Target, a DUF192 domain-containing protein from Actinomycetota (possibly a single domain of it): MSWLVSEARVLASAESATTRTERRRGLLGRTGIEGAYVIDPCRWVHTVGMKFPIDVAFLDGDGVVVRTAQMPRHRVGLPMLRARSVIEAEAGAFARWGLCVGDTIEVRCDSTATTADQA

Starting minibinder, 71 residues: NHGSDDEKEWIEFLKDLIIEKKEEFKKEPSEDLRNILKEAIRQLEFFKERGVIGDEYDDLIEDTKRVLAEN

Predicted complex (target, then binder):
Amino acid sequence: MSWLVSEARVLASAESATTRTERRRGLLGRTGIEGAYVIDPCRWVHTVGMKFPIDVAFLDGDGVVVRTAQMPRHRVGLPMLRARSVIEAEAGAFARWGLCVGDTIEVRCDSTATTADQA
Amino acid sequence: NHGSDDEKEWIEFLKDLIIEKKEEFKKEPSEDLRNILKEAIRQLEFFKERGVIGDEYDDLIEDTKRVLAEN
């Protein structure tokens, strides 16, 4: 189990794309997702063929959120040349989690996810 | 969604997308298809301005603009 963490605060559960095929597919074919979907590396996204709208965050190489957007279905996203990775979620999720531009985001696995914050 | 970090892979995706969605648009125009085609063309033009691609997609771009204007 993995988690999105910002400044020792857990924002959400996370899944990561671990293969090239998974990175290219993203959330295509799903009807929703409860947490975050992390795609690394990634600088371009689209929602052509998606079943639900998404929130998208672009992170630089230091894990800093440099841009967010809410994307309806059936769109080709604007390129984000500074991005290293992308976080996707259901539309509205970033607001609920408090994920904002300027946040530094880490993905932590269960073996390390709670060491900084057992509150 | 489809994520990528490889410019060649993304450009090939854009080309294939334009070819496929242009034919769909001719048969049944929609605002979703129009938005897809307009943005895909704009991104190919961006790559041309940066010198990443040359003239190889000019005919595709111009034909697609014509199709969009006709509907």

The site comprised a target strand running from Arg43 to His46, loops carrying Val48 and the stretch from His74 to Leu81, and a helix bearing Arg24. The binder's N-terminal segment made backbone hydrogen bonds to the strand, and its first helix laid Trp10 and Phe13 against it. Its second helix followed the target loop from His74 to Pro79. All structures and effects on binding described here were computed by modelling the interface, not measured.

## Variant 1: R50G

Predicted binding was unchanged by R50G. Binder Arg50, on the second helix, had only grazed target Leu81, and glycine made no lasting contact, so the side chain probably contributed little. The starting design remained the running best.

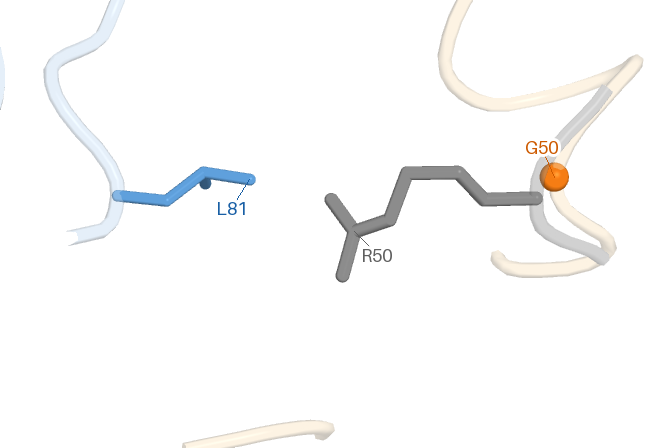
R50G beside target Leu81, with the old side chain in gray, the new residue in orange and the target in blue. These views use one predicted model apiece and draw its polar contacts as dashes; the text goes by what most predictions agree on, which may be fewer bonds.

## Variant 2: E39D

E39D was computed to be strongly favorable. Glu39, on the binder's second helix, had rested against target Val76. Aspartate kept that contact while adding a hydrogen bond to the Val76 backbone and a salt bridge with target Arg75. Being one methylene shorter, it apparently placed the same charge where the loop could use it. Elsewhere, binder Asp32 lost its salt bridge to Arg75, and binder Phe46 gained contact with target Pro79. This variant became the running best.

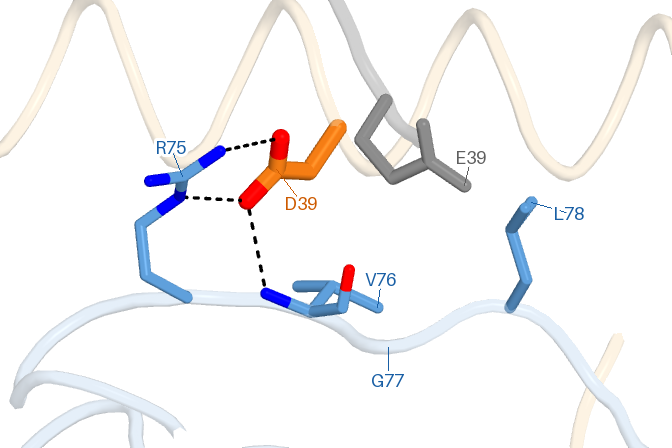
E39D with target Arg75, Val76, Gly77 and Leu78.

## Variant 3: I36H

With I36H, predicted affinity was far lower. Ile36, on the binder's second helix, had nestled against target Val48 and His74. The mutant could not be placed reliably, leaving its contacts unknown, but a polar ring plausibly suited this spot less than a compact hydrocarbon did. Ile36 was retained.

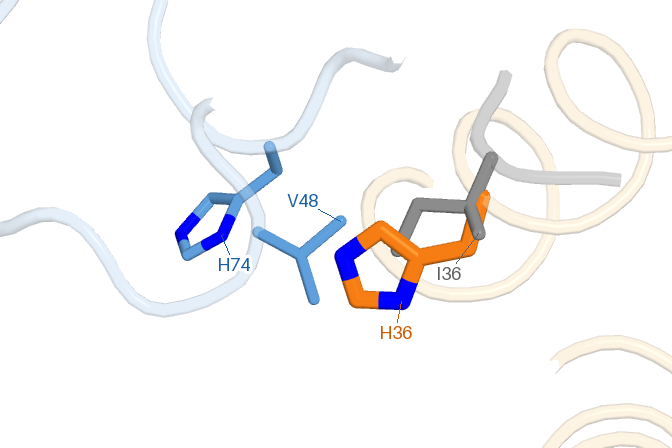
I36H with target Val48 and His74.

## Variant 4: L17I and I36Y

Together, L17I and I36Y were predicted to be severely damaging. Binder Leu17 and Ile36 had converged on target Val48 from different helices, and again no dependable pose emerged. Tyrosine may have been too bulky, or isoleucine's branching may have disturbed the first helix. The effects could not be separated, and neither mutation was kept.

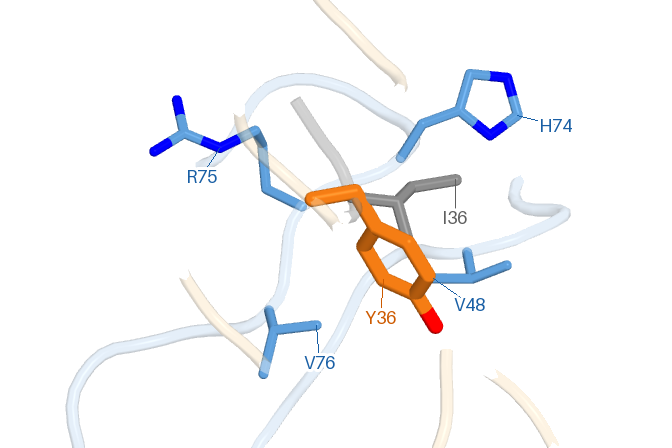
I36Y with target Val48, His74, Arg75 and Val76.

## Variant 5: W10A and D39G

Combining W10A with D39G sharply reduced predicted binding. Binder Trp10 had spanned target Trp44, His46 and Val76, whereas alanine reached only Trp44. Binder Gly39 lost the aspartate's salt bridge and hydrogen bond and merely brushed Val76. The binder shifted, its Phe13 meeting target Trp44 as its Phe47 let go. Removing either the broad ring or the carboxylate could have been costly, and both were retained.

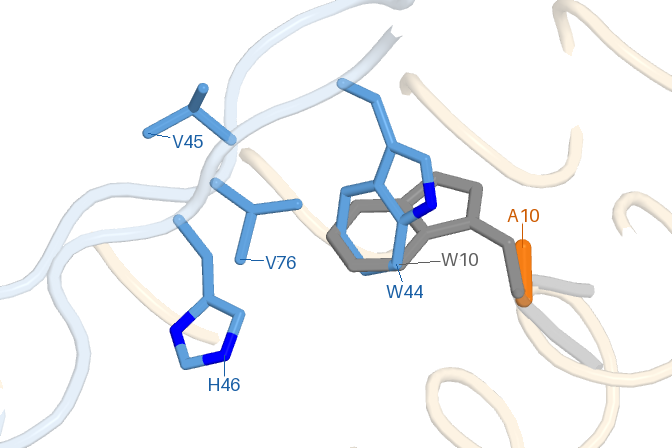
W10A with target Trp44, Val45, His46 and Val76.

## Variant 6: E7I and R42I

E7I with R42I was predicted to be tolerated. On the binder's first helix, Ile7 lay against target Trp44 as glutamate had, suggesting that this contact needed no negative charge. On the second, Ile42 removed a positive charge near target Arg75 but found no stable partner. Binder Phe46 also lost contact with target Leu81. Small gains and losses may have cancelled, and the running best stood.

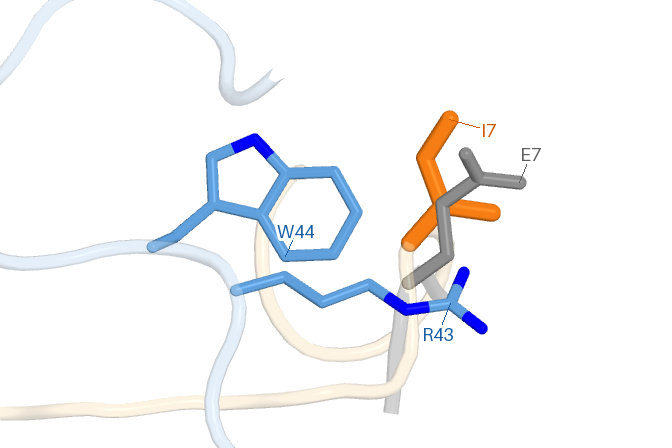
E7I with target Arg43 and Trp44.

## Variant 7: F13H and F46I

The pair F13H and F46I was computed to be highly unfavorable. At binder position 13, packing against target His46 gave way to a hydrogen bond with it. Binder Phe46 had covered target Pro79 and Leu81, while isoleucine only skimmed Leu78. Lost nonpolar contact was a likely cause, though this variant alone could not assign it to either position. Both mutations were dropped.

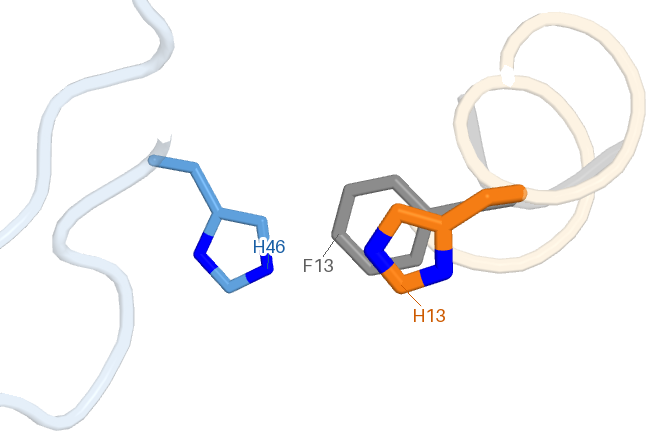
F13H with target His46.

## Variant 8: R50I

R50I left predicted affinity about the same. In the running best, binder Arg50 leaned on target Leu81, which isoleucine touched only lightly. As with glycine earlier, the result suggested a peripheral position, and arginine stayed.

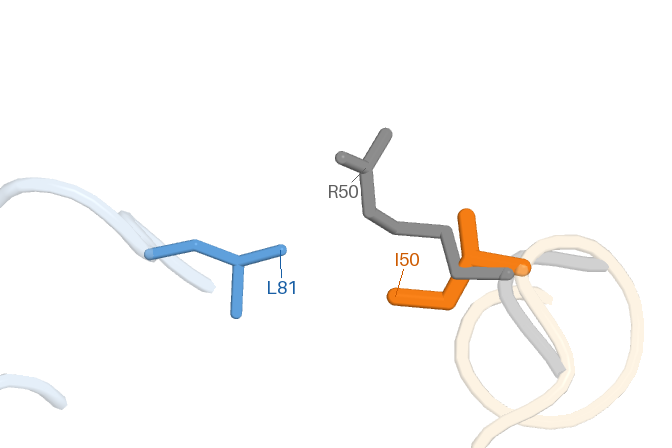
R50I with target Leu81.

## Variant 9: F47R

Predicted binding was improved by F47R. Phe47, on the binder's second helix, had sat against target Trp44, yet arginine made only glancing contact there. The contacts did not explain the gain. Arg47 joined Asp39 in the running best.

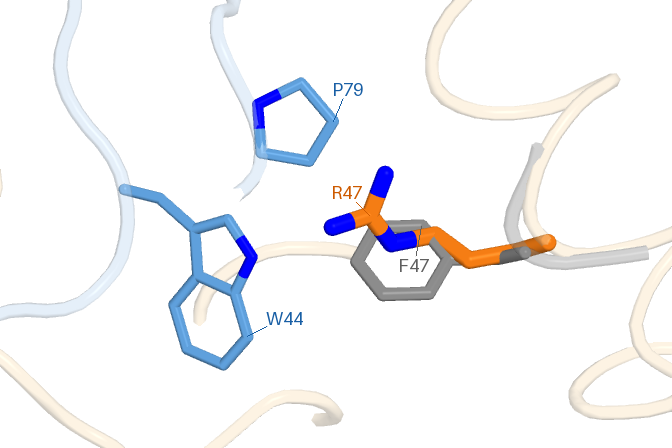
F47R with target Trp44 and Pro79.

## Variant 10: E7K

For E7K, predicted affinity was much lower. Lysine lost the contact that binder Glu7 had made with target Trp44. The binder's N-terminus also lost hydrogen bonds to target Arg23 and Leu27, although binder Phe13 and Gln43 gained contacts with target Trp44 and Val76, respectively. Since isoleucine had been tolerated here alongside R42I, the trouble may have been a positive charge facing an arginine-rich target, more than the missing acid. Glu7 was kept.

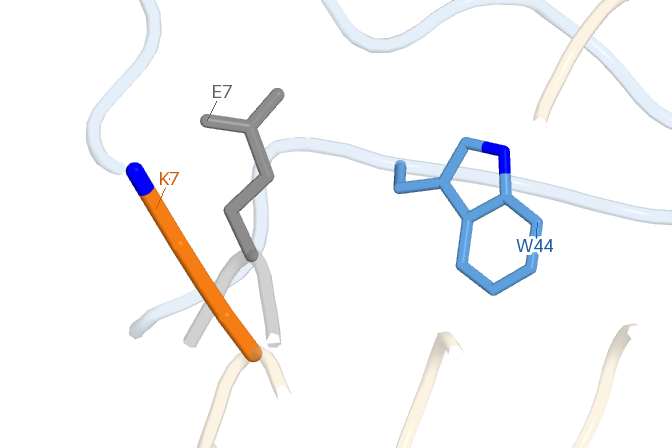
E7K with target Trp44.

## Variant 11: N1Y and W10T

N1Y with W10T was predicted to be very damaging. Binder Asn1 had contacted target Arg25 to Leu28 and hydrogen-bonded to His46. Tyrosine instead lay against target Arg24 and His46, keeping a hydrogen bond to the latter. Binder Thr10, like alanine before it, held target Trp44 but lost His46 and Val76. Binder His2 found new partners, while Gly3 and Ser4 lost backbone pairing and Glu7 left target Trp44. The result again hinted that Trp10 mattered, without isolating it, and neither mutation was carried forward.

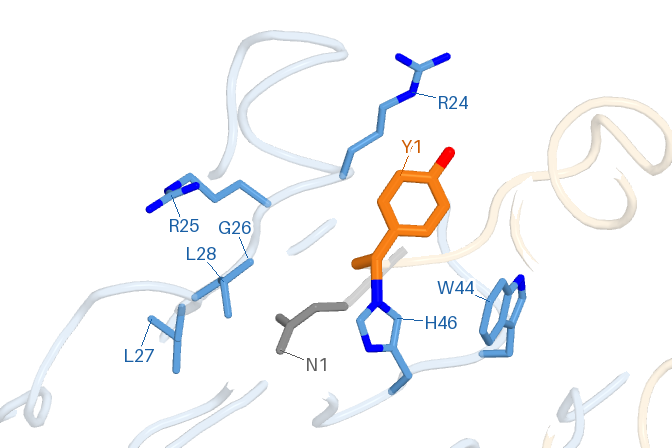
N1Y with target Arg24 to Leu28, Trp44 and His46.

## Variant 12: D39L

D39L greatly reduced predicted binding. Leucine resembles aspartate in shape but cannot supply its salt bridge to target Arg75 or its hydrogen bond to the Val76 backbone. The binder adopted a different pose, with Leu39 against target Met1, suggesting that those polar bonds had helped to hold it in place. Asp39 remained.

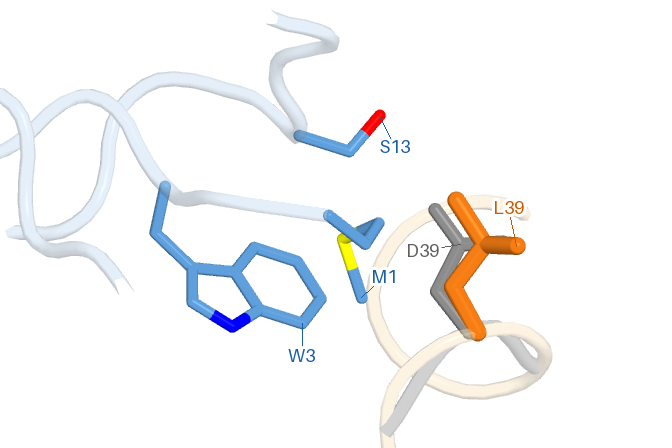
D39L with target Met1, Trp3 and Ser13, with the old binder overlaid on the new pose.

## Variant 13: Q43N and R47F

Q43N together with R47F was predicted to be advantageous. Binder Gln43 had only loosely touched target Val76 to Pro79, whereas the shorter asparagine hydrogen-bonded to the Gly77 backbone and pressed against Leu78. The restored binder Phe47 met target Trp44 and Pro79, and binder Arg42 and Phe46 also settled onto Leu78, while binder Asn1 left target Gly26.

This became the running best. It differed from variant 2 only by Q43N, so its advantage over that design belonged to the asparagine, which probably fitted the loop more closely.

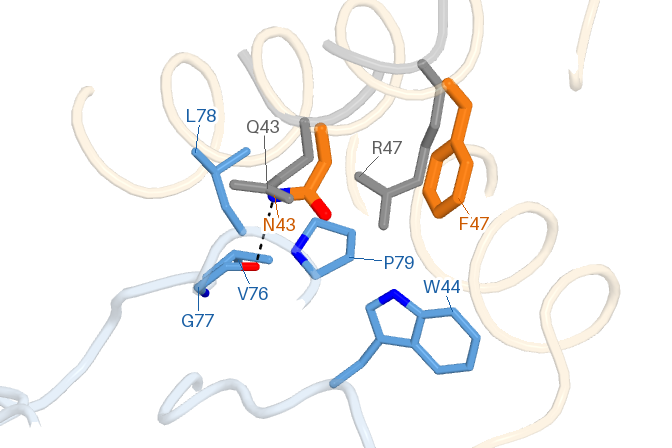
Q43N and R47F with target Trp44 and Val76 to Pro79.

## Variant 14: H2Q

H2Q was computed to be neutral. Binder His2 had scarcely reached target Trp44. Gln2 formed hydrogen bonds with target Arg24, Leu27, His46 and Glu88 and lay against Gly26 and Leu28. Why these additions brought no gain was unclear, and the running best kept His2.

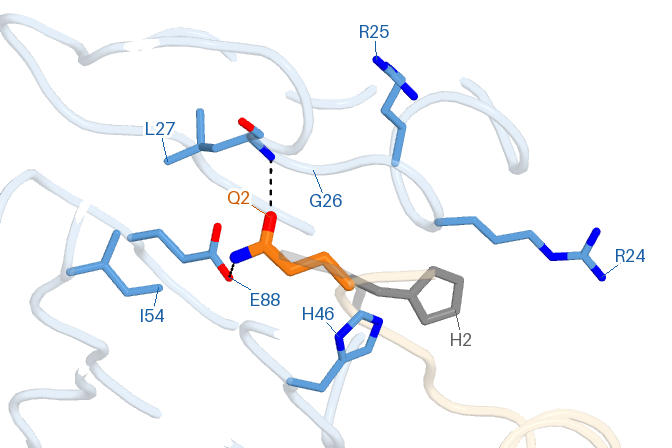
H2Q with target Arg24 to Leu27, His46, Ile54 and Glu88.

## Variant 15: F13H

On its own, F13H left predicted binding essentially unchanged. Histidine touched target His46 more lightly than binder Phe13 had, and the pose shifted. This tolerance pointed to F46I as the likelier cause of the loss in variant 7, although that variant had lacked Asn43. Phe13 stayed.

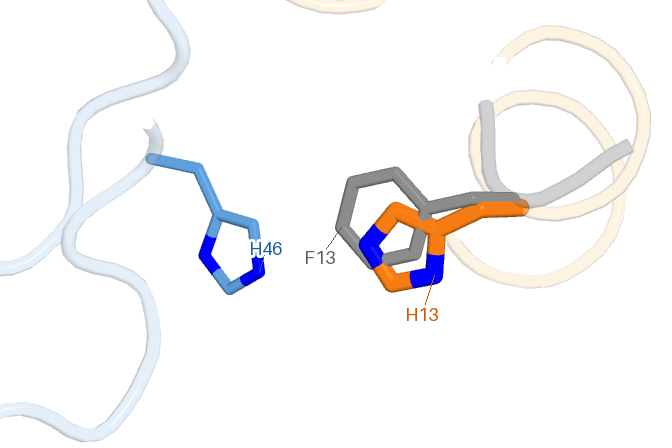
F13H beside target His46.

## Variant 16: N1E

Predicted affinity was similar after N1E. Neither residue at the binder's N-terminus held a persistent target contact, which probably explained the indifference. Binder Phe46 lost contact with target Leu78 at no evident cost. The mutation was not adopted.

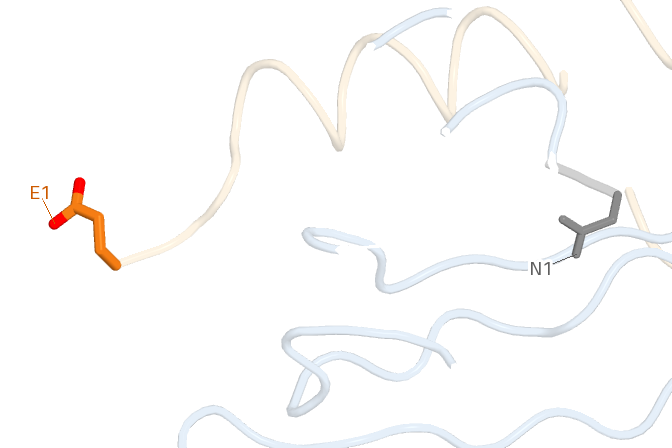
N1E, with the old binder overlaid on the new pose and no target residue near enough to draw.

## The final design and what the target favored

The best design overall was variant 13: NHGSDDEKEWIEFLKDLIIEKKEEFKKEPSEDLRNILKDAIRNLEFFKERGVIGDEYDDLIEDTKRVLAEN

It carried E39D and Q43N, each shortening a side chain while preserving its functional group. Its predicted binding was far better than that of the starting design, and its interface was modelled with confidence.

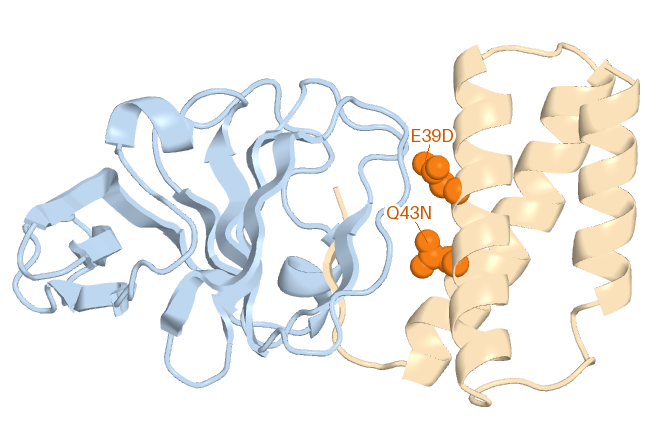
The final complex, with the target in pale blue, the binder in pale orange and the side chains changed from the start as orange spheres.

The predictions favored short polar side chains along the target's Arg75 to Leu78 segment: binder Asp39 for Arg75 and the Val76 backbone, and binder Asn43 for the Gly77 backbone. Around these they favored nonpolar packing, with a compact binder Ile36 against target Val48 and His74. Paired mutations also suggested keeping large aromatics at binder position 10, over target Trp44, His46 and Val76, and at position 46, over target Leu78, Pro79 and Leu81.

Binder positions 1, 2, 13 and 50 tolerated the single mutations tried, and position 47 accommodated phenylalanine or arginine. The predictions argued against lysine at 7, histidine and possibly tyrosine at 36, and removing the carboxylate at 39, and less directly against shrinking Trp10 or Phe46.